# An antibody Fv against a DUF5133 protein

The target is a DUF5133 domain-containing protein from Streptantibioticus silvisoli.

Target sequence: MLQPRPTILRGLVQRFEDRRAAYSATGTAETRQQMNDAAYTLCVTTGTRDIDTALMIARRLISLTPAPTPTAEPEPDPTPA

Starting Fv, with its heavy (H:) and light (L:) chains each numbered sequentially: VH: EVQLVESGGGVVQPGRSLRLSCAASEFTFSYYIMHWVRQAPGKGLEWVALISFDGSNKYYADSVKGRFTISRDNSKNTLYLQMNSLRAEDTAVYYCARDEVYFYIGEEQKEVWGQGTTVTVSS VL: EIVMTQSPAFMSATPGDKVNISCKASQDVSKYVNWYQQKPGEAAIFIIQEASKRVPGISPRFSGSGYGTDFTLTINNIESEDAAYYFCLQDSKSPRTFGGGTKVEIK

Folding the sequences together gives this model.
Amino acid sequence: MLQPRPTILRGLVQRFEDRRAAYSATGTAETRQQMNDAAYTLCVTTGTRDIDTALMIARRLISLTPAPTPTAEPEPDPTPA
Amino acid sequence: EVQLVESGGGVVQPGRSLRLSCAASEFTFSYYIMHWVRQAPGKGLEWVALISFDGSNKYYADSVKGRFTISRDNSKNTLYLQMNSLRAEDTAVYYCARDEVYFYIGEEQKEVWGQGTTVTVSS
Amino acid sequence: EIVMTQSPAFMSATPGDKVNISCKASQDVSKYVNWYQQKPGEAAIFIIQEASKRVPGISPRFSGSGYGTDFTLTINNIESEDAAYYFCLQDSKSPRTFGGGTKVEIK
Repeated sequence: MLQPRPTILRGLVQRFEDRRAAYSATGTAETRQQMNDAAYTLCVTTGTRDIDTALMIARRLISLTPAPTPTAEPEPDPTPA
Repeated sequence: EVQLVESGGGVVQPGRSLRLSCAASEFTFSYYIMHWVRQAPGKGLEWVALISFDGSNKYYADSVKGRFTISRDNSKNTLYLQMNSLRAEDTAVYYCARDEVYFYIGEEQKEVWGQGTTVTVSS
Repeated sequence: EIVMTQSPAFMSATPGDKVNISCKASQDVSKYVNWYQQKPGEAAIFIIQEASKRVPGISPRFSGSGYGTDFTLTINNIESEDAAYYFCLQDSKSPRTFGGGTKVEIK
């Protein structure tokens, strides 16, 4: 699988999380289908077969984008997501 | 295979309380919206309650609203139904049901029902 | 709540018959109607999803159709083992609601 851009992955993760929240709030067949479609897209895009692995990979790839360092304060050790 | 096992049914007088439990196994319980459904003797099916994945959203049929509380403990893979102020019309077999969810590519995640537990409310 | 009205409440059929069971929703439920079969003394089983999608393992004698408010379950070449209660369920809006059921007997 080619590595997708972090901006695309952020959008896909957000879409899945929004759809999951909608399904959690309503419990209806339509919201379930929308969540499953978003999960499928994220799995295909990350080259995985399940949503938990897809999210883990997507979040790791997103976190590799350099973040601005706003001050010279000591930073804690990174904690994996 | 996926298993849902209900317990806690019995014979009680009107106005009393019962707590039903549903033990889940062979699947990741926290991924699924869960339901209670009931069937009075010789009658049709009635949906009773639904609870979201983390328990943050709960929905009830009008017939039980204010008297029944659905809850879940994801650390124990268990669904609950607290039934207060029981009435004769609450007499039924109560089924625990797992909603359909598709979390795996190439796997079907069909709706699954338990065997049921019987609640009888009589004087 | 959305009311699901099933008809007929009862029917008798002869083996080989084609049987239609109607389910009407009080509001538009799109394609989101499921059908269940319940034999006496048994738990209900899921037979049709999303109005027309037969559940894997269910006999091709069962089919479903409909959209919006009018839905039909069809049983072709009905057999004695098909004697059961049949229920529709809307899954479009919470709370989910069942139809009143149709008892099918085979002569």

Every structure and outcome here is a computed prediction, with no measured affinity behind it.

## CDR-H2 and CDR-L1

The first design makes the edit H:S52N in CDR-H2, where H:Ser52 rests against the target's Ser24 (target residues carry no prefix). The prediction for this variant is a gain in affinity. H:Asn52 keeps the contact and adds hydrogen bonds to the side chain and backbone of Ser24, probably because its amide reaches further than the serine hydroxyl. This design becomes the reference, the one to beat.

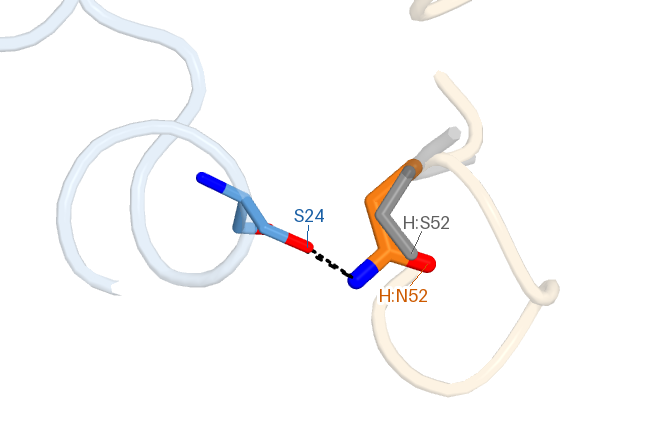
H:S52N beside Ser24, with the old side chain in gray, the new one in orange and the target in blue. Each close-up shows one of several predicted models, with close polar atoms joined by dashes; the text goes by what most predictions agree on, which may be fewer bonds.

Next is L:Y32W in CDR-L1, where the tyrosine lies against Ala29 and Glu30 and hydrogen-bonds to Gln33. The binder is now predicted to bind more readily. Tryptophan gives up the hydrogen bond but covers all three residues, suggesting that this patch values a broad ring more than a hydroxyl. The edit joins the reference.

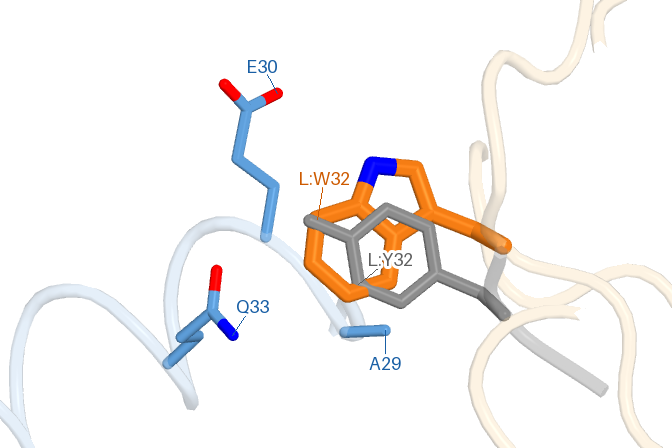
L:Y32W with Ala29, Glu30 and Gln33.

## CDR-H3 and the surrounding loops

H:Y31M, H:F103V and L:R96K arrive together. H:Tyr31 touches and hydrogen-bonds to Asp52, H:Phe103 leans on Ile51 and pairs with its backbone, and L:Arg96 sits near the like-charged Arg32. With these in place, the modelled binder underperforms the reference. Methionine keeps the Asp52 contact without the hydrogen bond, valine loses the backbone pairing, and lysine leaves the charge repulsion unresolved. Either lost bond could contribute, and the edits are dropped.

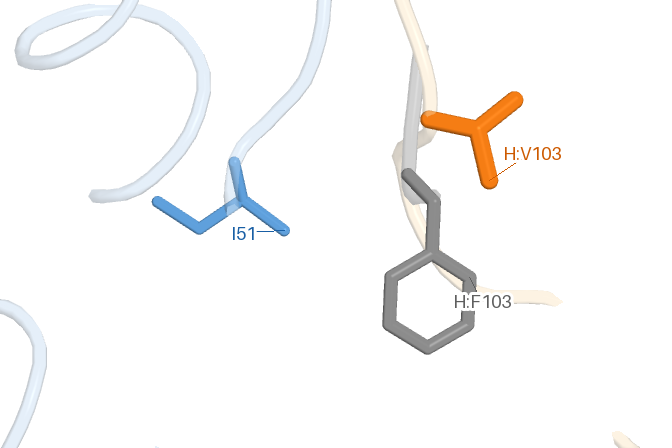
H:F103V next to Ile51.

Another design combines H:I33A, H:Y59I and H:I105A. H:Ile33 contacts Tyr23, while H:Tyr59 touches Thr26 and hydrogen-bonds to the Ala25 backbone. H:Ile105 nestles against Tyr40, Cys43 and Arg49, pairing with the Arg49 backbone. What follows for predicted binding is impairment. H:Ala33 hardly reaches Tyr23, H:Ile59 keeps only the Thr26 contact, and H:Ala105 has no stable partner. Lost hydrophobic packing is a plausible cause, though no single edit can be blamed. The reference stands.

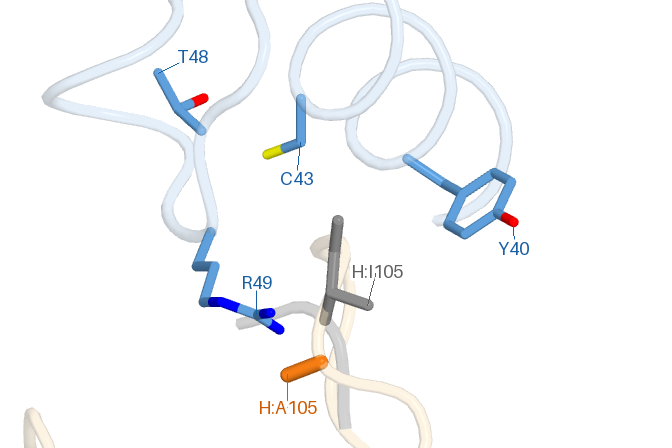
H:I105A with Tyr40, Cys43, Thr48 and Arg49.

H:Y31R, H:D99K and L:E50K each introduce a positive charge. H:Tyr31 bonds to Asp52, H:Asp99 forms a salt bridge with Arg32 and a hydrogen bond with Tyr23, and L:Glu50 only grazes Gln33. The computed result is a loss relative to the reference. H:Arg31 switches to a salt bridge with Asp50, and L:Lys50 hydrogen-bonds to Gln33, but H:Lys99 now confronts Arg32 with a like charge. Turning that attraction into repulsion may outweigh the new bonds. None of the edits is kept.

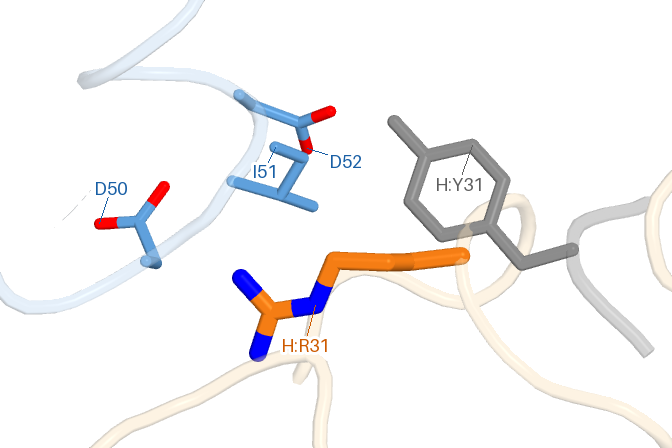
H:Y31R near Asp50, Ile51 and Asp52.

Within CDR-H3 come H:E100Y, H:Y102F and H:F103T. H:Glu100 salt-bridges to Arg32, H:Tyr102 touches Asn36 and bonds to it through its own backbone, and H:Phe103 holds Ile51. Upon these edits, the complex is predicted to form more readily.

H:Phe102 retains the Asn36 contacts and extends across Ala39, Tyr40 and Cys43, a largely nonpolar surface that may suit a ring without a hydroxyl. H:Thr103 preserves the backbone pairing with Ile51, while H:Tyr100 gives up the salt bridge and makes only glancing contact. The wider packing is a likely contributor, but the credit belongs to the set, and all three enter the reference.

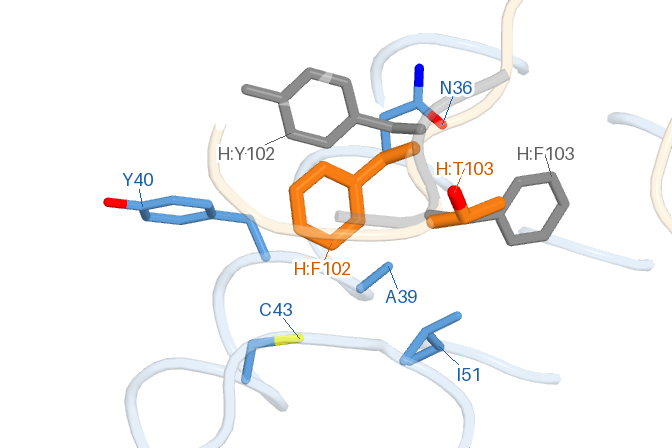
H:Y102F and H:F103T with Asn36, Ala39, Tyr40, Cys43 and Ile51.

The next design carries H:V101I, L:E50G and L:S94N. H:Val101 sits against Tyr23 and Met35, L:Glu50 hydrogen-bonds to Gln33 in the current model, and L:Ser94 bonds to the Thr26 backbone. The prediction is a gain in affinity. Isoleucine meets the same partners as valine and may fill the space better. Glycine lets go of Gln33, asparagine keeps the Thr26 bond, and L:Arg96 picks up a hydrogen bond to the Gly27 backbone. All three edits are carried forward, their separate shares unclear.

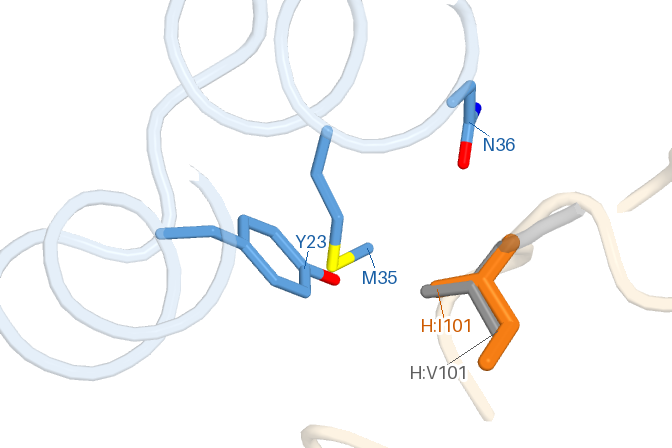
H:V101I with Tyr23, Met35 and Asn36.

H:Y31S, H:L50F and H:Y100F follow. H:Tyr31 touches and bonds to Asp52, H:Leu50 brushes Gly27, and H:Tyr100 has by now settled against Arg32 with a hydrogen bond. The binder is expected to bind less readily. H:Ser31 keeps the bond but loses the packing, and H:Phe100 does the reverse. H:Phe50 presses on Gly27, while H:Phe53 and H:Ile101 slip off Tyr23. Each tyrosine may be useful for both ring and hydroxyl, or the bulkier residue 50 may disturb the fit. The set is discarded.

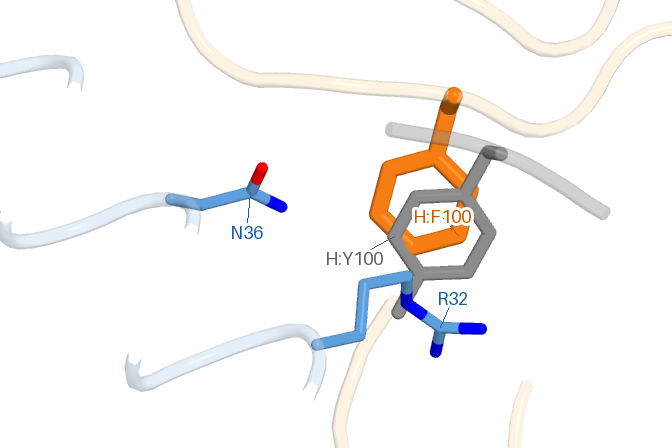
H:Y100F beside Arg32 and Asn36.

## The helix at Tyr23 and the loops at Thr26 and Asp50

H:F53L changes a CDR-H2 ring that spans Arg20, Tyr23 and Ser24. With leucine in place, the modelled binder falls short of the reference. It stays on Ser24 and gains a backbone hydrogen bond there, but loses Arg20 and Tyr23. Hydrophobicity alone seems insufficient, with a broad aromatic face better suited to this stretch of helix. Phenylalanine stays.

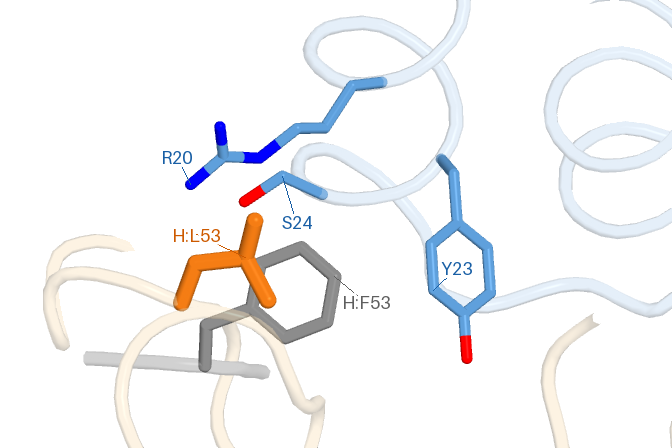
H:F53L with Arg20, Tyr23 and Ser24.

The binder is next changed by H:Y104K, at a tyrosine that lies against Asp50. No net effect on binding is predicted. Lysine touches both Asp50 and Arg49, forming no salt bridge with the former and bringing a like charge near the latter. Extra contact and repulsion may cancel, or the side chain may matter little. The reference is unchanged.

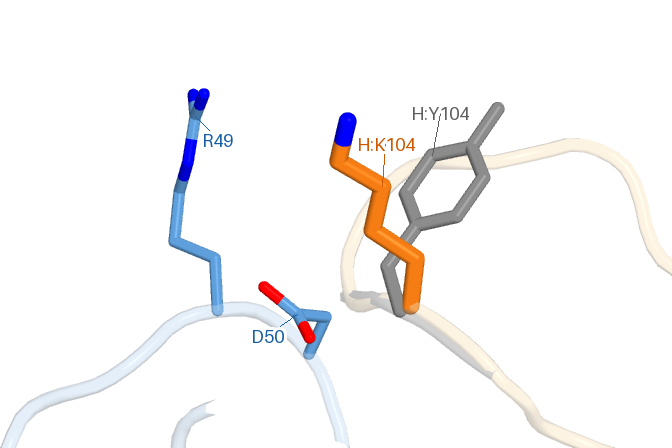
H:Y104K beside Arg49 and Asp50.

L:D91E lengthens an acid in CDR-L3 that salt-bridges to Arg32, touches Ala29 and pairs with its backbone. The computed result is parity with the reference. Glutamate loses some Ala29 packing but preserves the salt bridge and backbone bond, which probably matter more than the acid's length. Aspartate is retained.

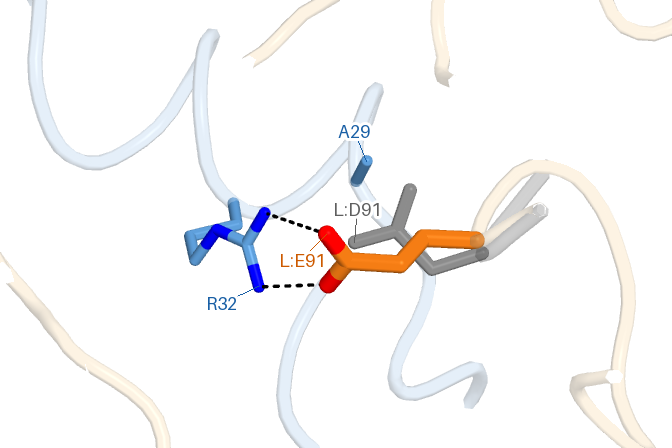
L:D91E with Ala29 and Arg32.

H:Y31F, H:N52L and H:T103S alter residues that hydrogen-bond to Asp52, Ser24 and the Ile51 backbone, respectively. Upon these edits, the complex is predicted to form far less readily. All of those bonds disappear: phenylalanine merely touches Asp52, leucine rests on Ser24 and Ala25, and serine scarcely reaches the target. Losing polar anchors across all three heavy-chain loops could explain the size of the drop. The design is set aside.

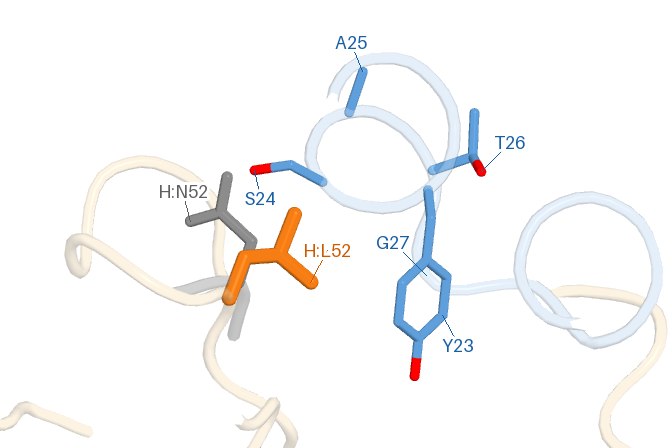
H:N52L against the target from Tyr23 to Gly27.

H:Y104F removes the hydroxyl from the tyrosine resting on Asp50. The prediction is essentially no change in affinity. Phenylalanine makes the same contact, and together with the lysine result this suggests a tolerant position. The reference keeps tyrosine.

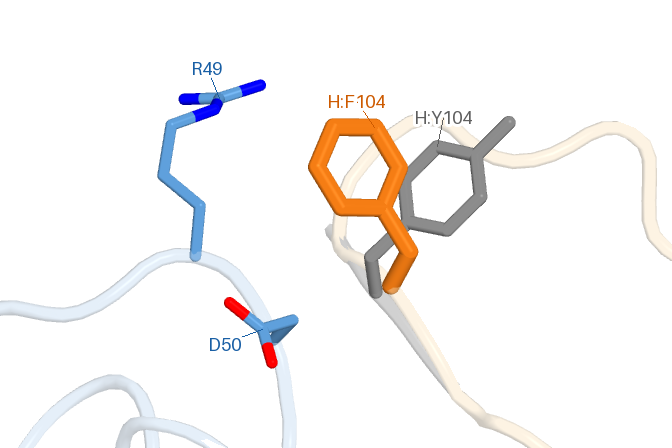
H:Y104F near Arg49 and Asp50.

## CDR-H2 and CDR-L3

One design groups H:L50I, H:F53R and L:D91E. H:Leu50 skims Gly27, H:Phe53 covers Arg20, Tyr23 and Ser24, and L:Asp91 holds Ala29 and Arg32. The binder is now predicted to bind less readily. Isoleucine remains at the margin and glutamate keeps the aspartate's contacts, but H:Arg53 abandons Tyr23 and Ser24 and sets its charge beside Arg20. Since L:D91E alone is neutral and H:F53L also loses ground, H:F53R is the leading suspect. Nothing is carried forward.

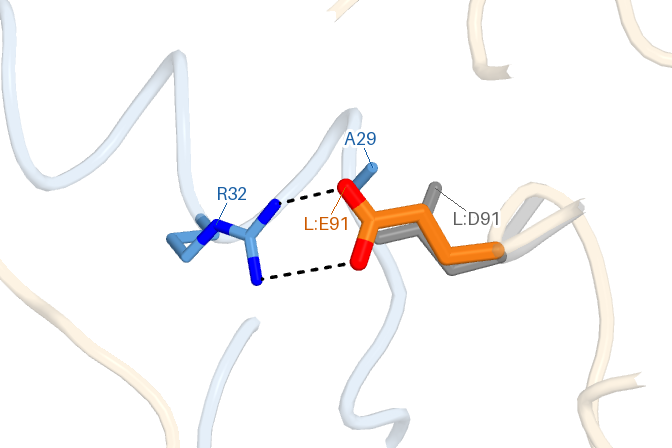
L:D91E, as part of the combined design, with Ala29 and Arg32.

L:N94S restores the starting residue where asparagine hydrogen-bonds to the Thr26 backbone. With serine in place, the modelled binder matches the reference. It makes the same bond, so either small polar residue seems adequate, and the earlier gain involving L:S94N more likely comes from H:V101I, L:E50G or both. Asparagine remains.

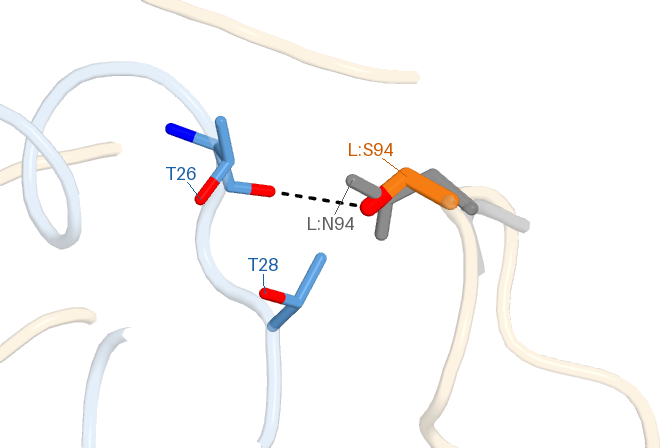
L:N94S beside Thr26 and Thr28.

The binder is then changed by H:Y31F, H:L50I and L:D91T. The outgoing residues bond to Asp52, graze Gly27, and engage Ala29 and Arg32, respectively. What follows for predicted binding is severe impairment. The complex cannot be modelled with confidence, so there are no new contacts to interpret. On chemistry alone, threonine cannot form the Arg32 salt bridge and phenylalanine lacks the hydroxyl for Asp52, either of which could contribute. The reference holds.

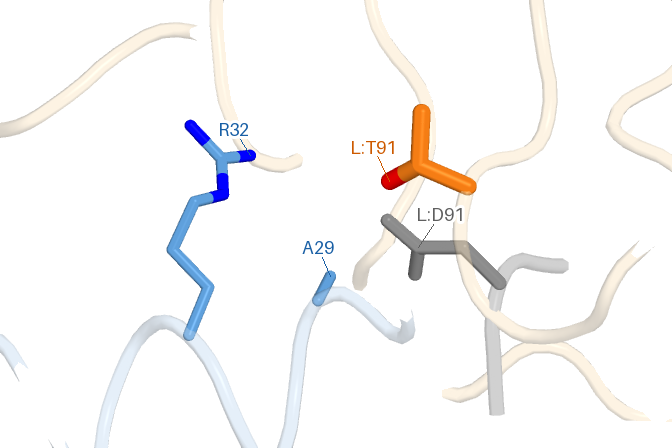
L:D91T relative to Ala29 and Arg32.

H:N52G strips away the side chain that touches and hydrogen-bonds to Ser24. The computed result is a loss relative to the reference. Glycine makes almost no contact, and new backbone bonds from H:Ser30 to Arg20 and H:Phe53 to Ser24 apparently fail to compensate. As with serine and leucine, the likely shortfall is the missing amide. The edit is not adopted.

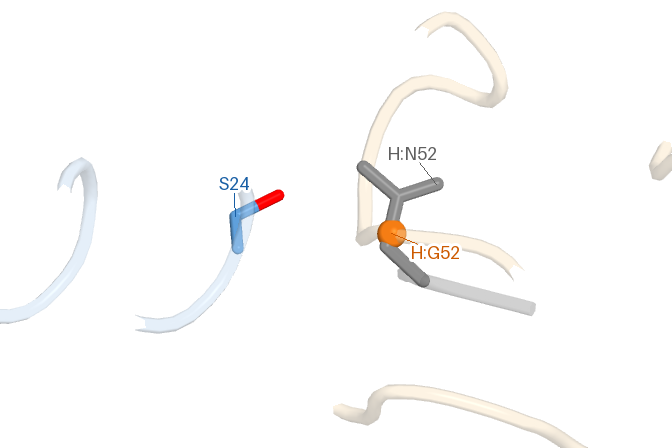
H:N52G next to Ser24.

## The whole interface

The best design carries H:S52N, H:E100Y, H:V101I, H:Y102F, H:F103T, L:Y32W, L:E50G and L:S94N. It is predicted to bind far better than the starting Fv, with a confidently modelled interface.

Final sequence: VH: EVQLVESGGGVVQPGRSLRLSCAASEFTFSYYIMHWVRQAPGKGLEWVALINFDGSNKYYADSVKGRFTISRDNSKNTLYLQMNSLRAEDTAVYYCARDYIFTYIGEEQKEVWGQGTTVTVSS VL: EIVMTQSPAFMSATPGDKVNISCKASQDVSKWVNWYQQKPGEAAIFIIQGASKRVPGISPRFSGSGYGTDFTLTINNIESEDAAYYFCLQDSKNPRTFGGGTKVEIK

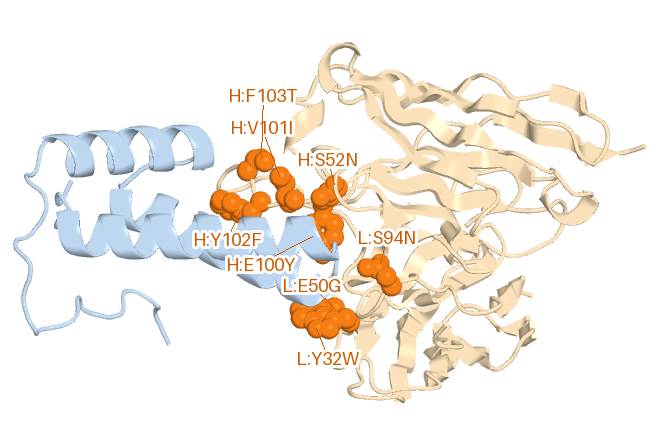
The final complex, with the target in pale blue, the binder in pale orange and side chains that differ from the start as orange spheres.

The clearest preferences come from single edits. The predictions favor asparagine at H:52 to bond with Ser24, phenylalanine at H:53 to span Arg20 and Tyr23, and tryptophan at L:32 to cover Ala29, Glu30 and Gln33.

Grouped edits give less certain support for hydrophobic packing by H:Ile33 and H:Ile101 around Tyr23, and by H:Phe102 and H:Ile105 around Tyr40 and Cys43. They also favor acids at H:99 and L:91 facing Arg32, tyrosines at H:31 and H:100 that can both pack and hydrogen-bond, and threonine at H:103, which preserves the backbone pairing with Ile51.

There is latitude at H:104 (tyrosine, phenylalanine or lysine), L:94 (serine or asparagine) and L:91 (either acid). The predictions argue against shrinking the hydrophobic anchors, removing the hydrogen bonds to Ser24 or Asp52, and introducing positive charges opposite Arg20 or Arg32.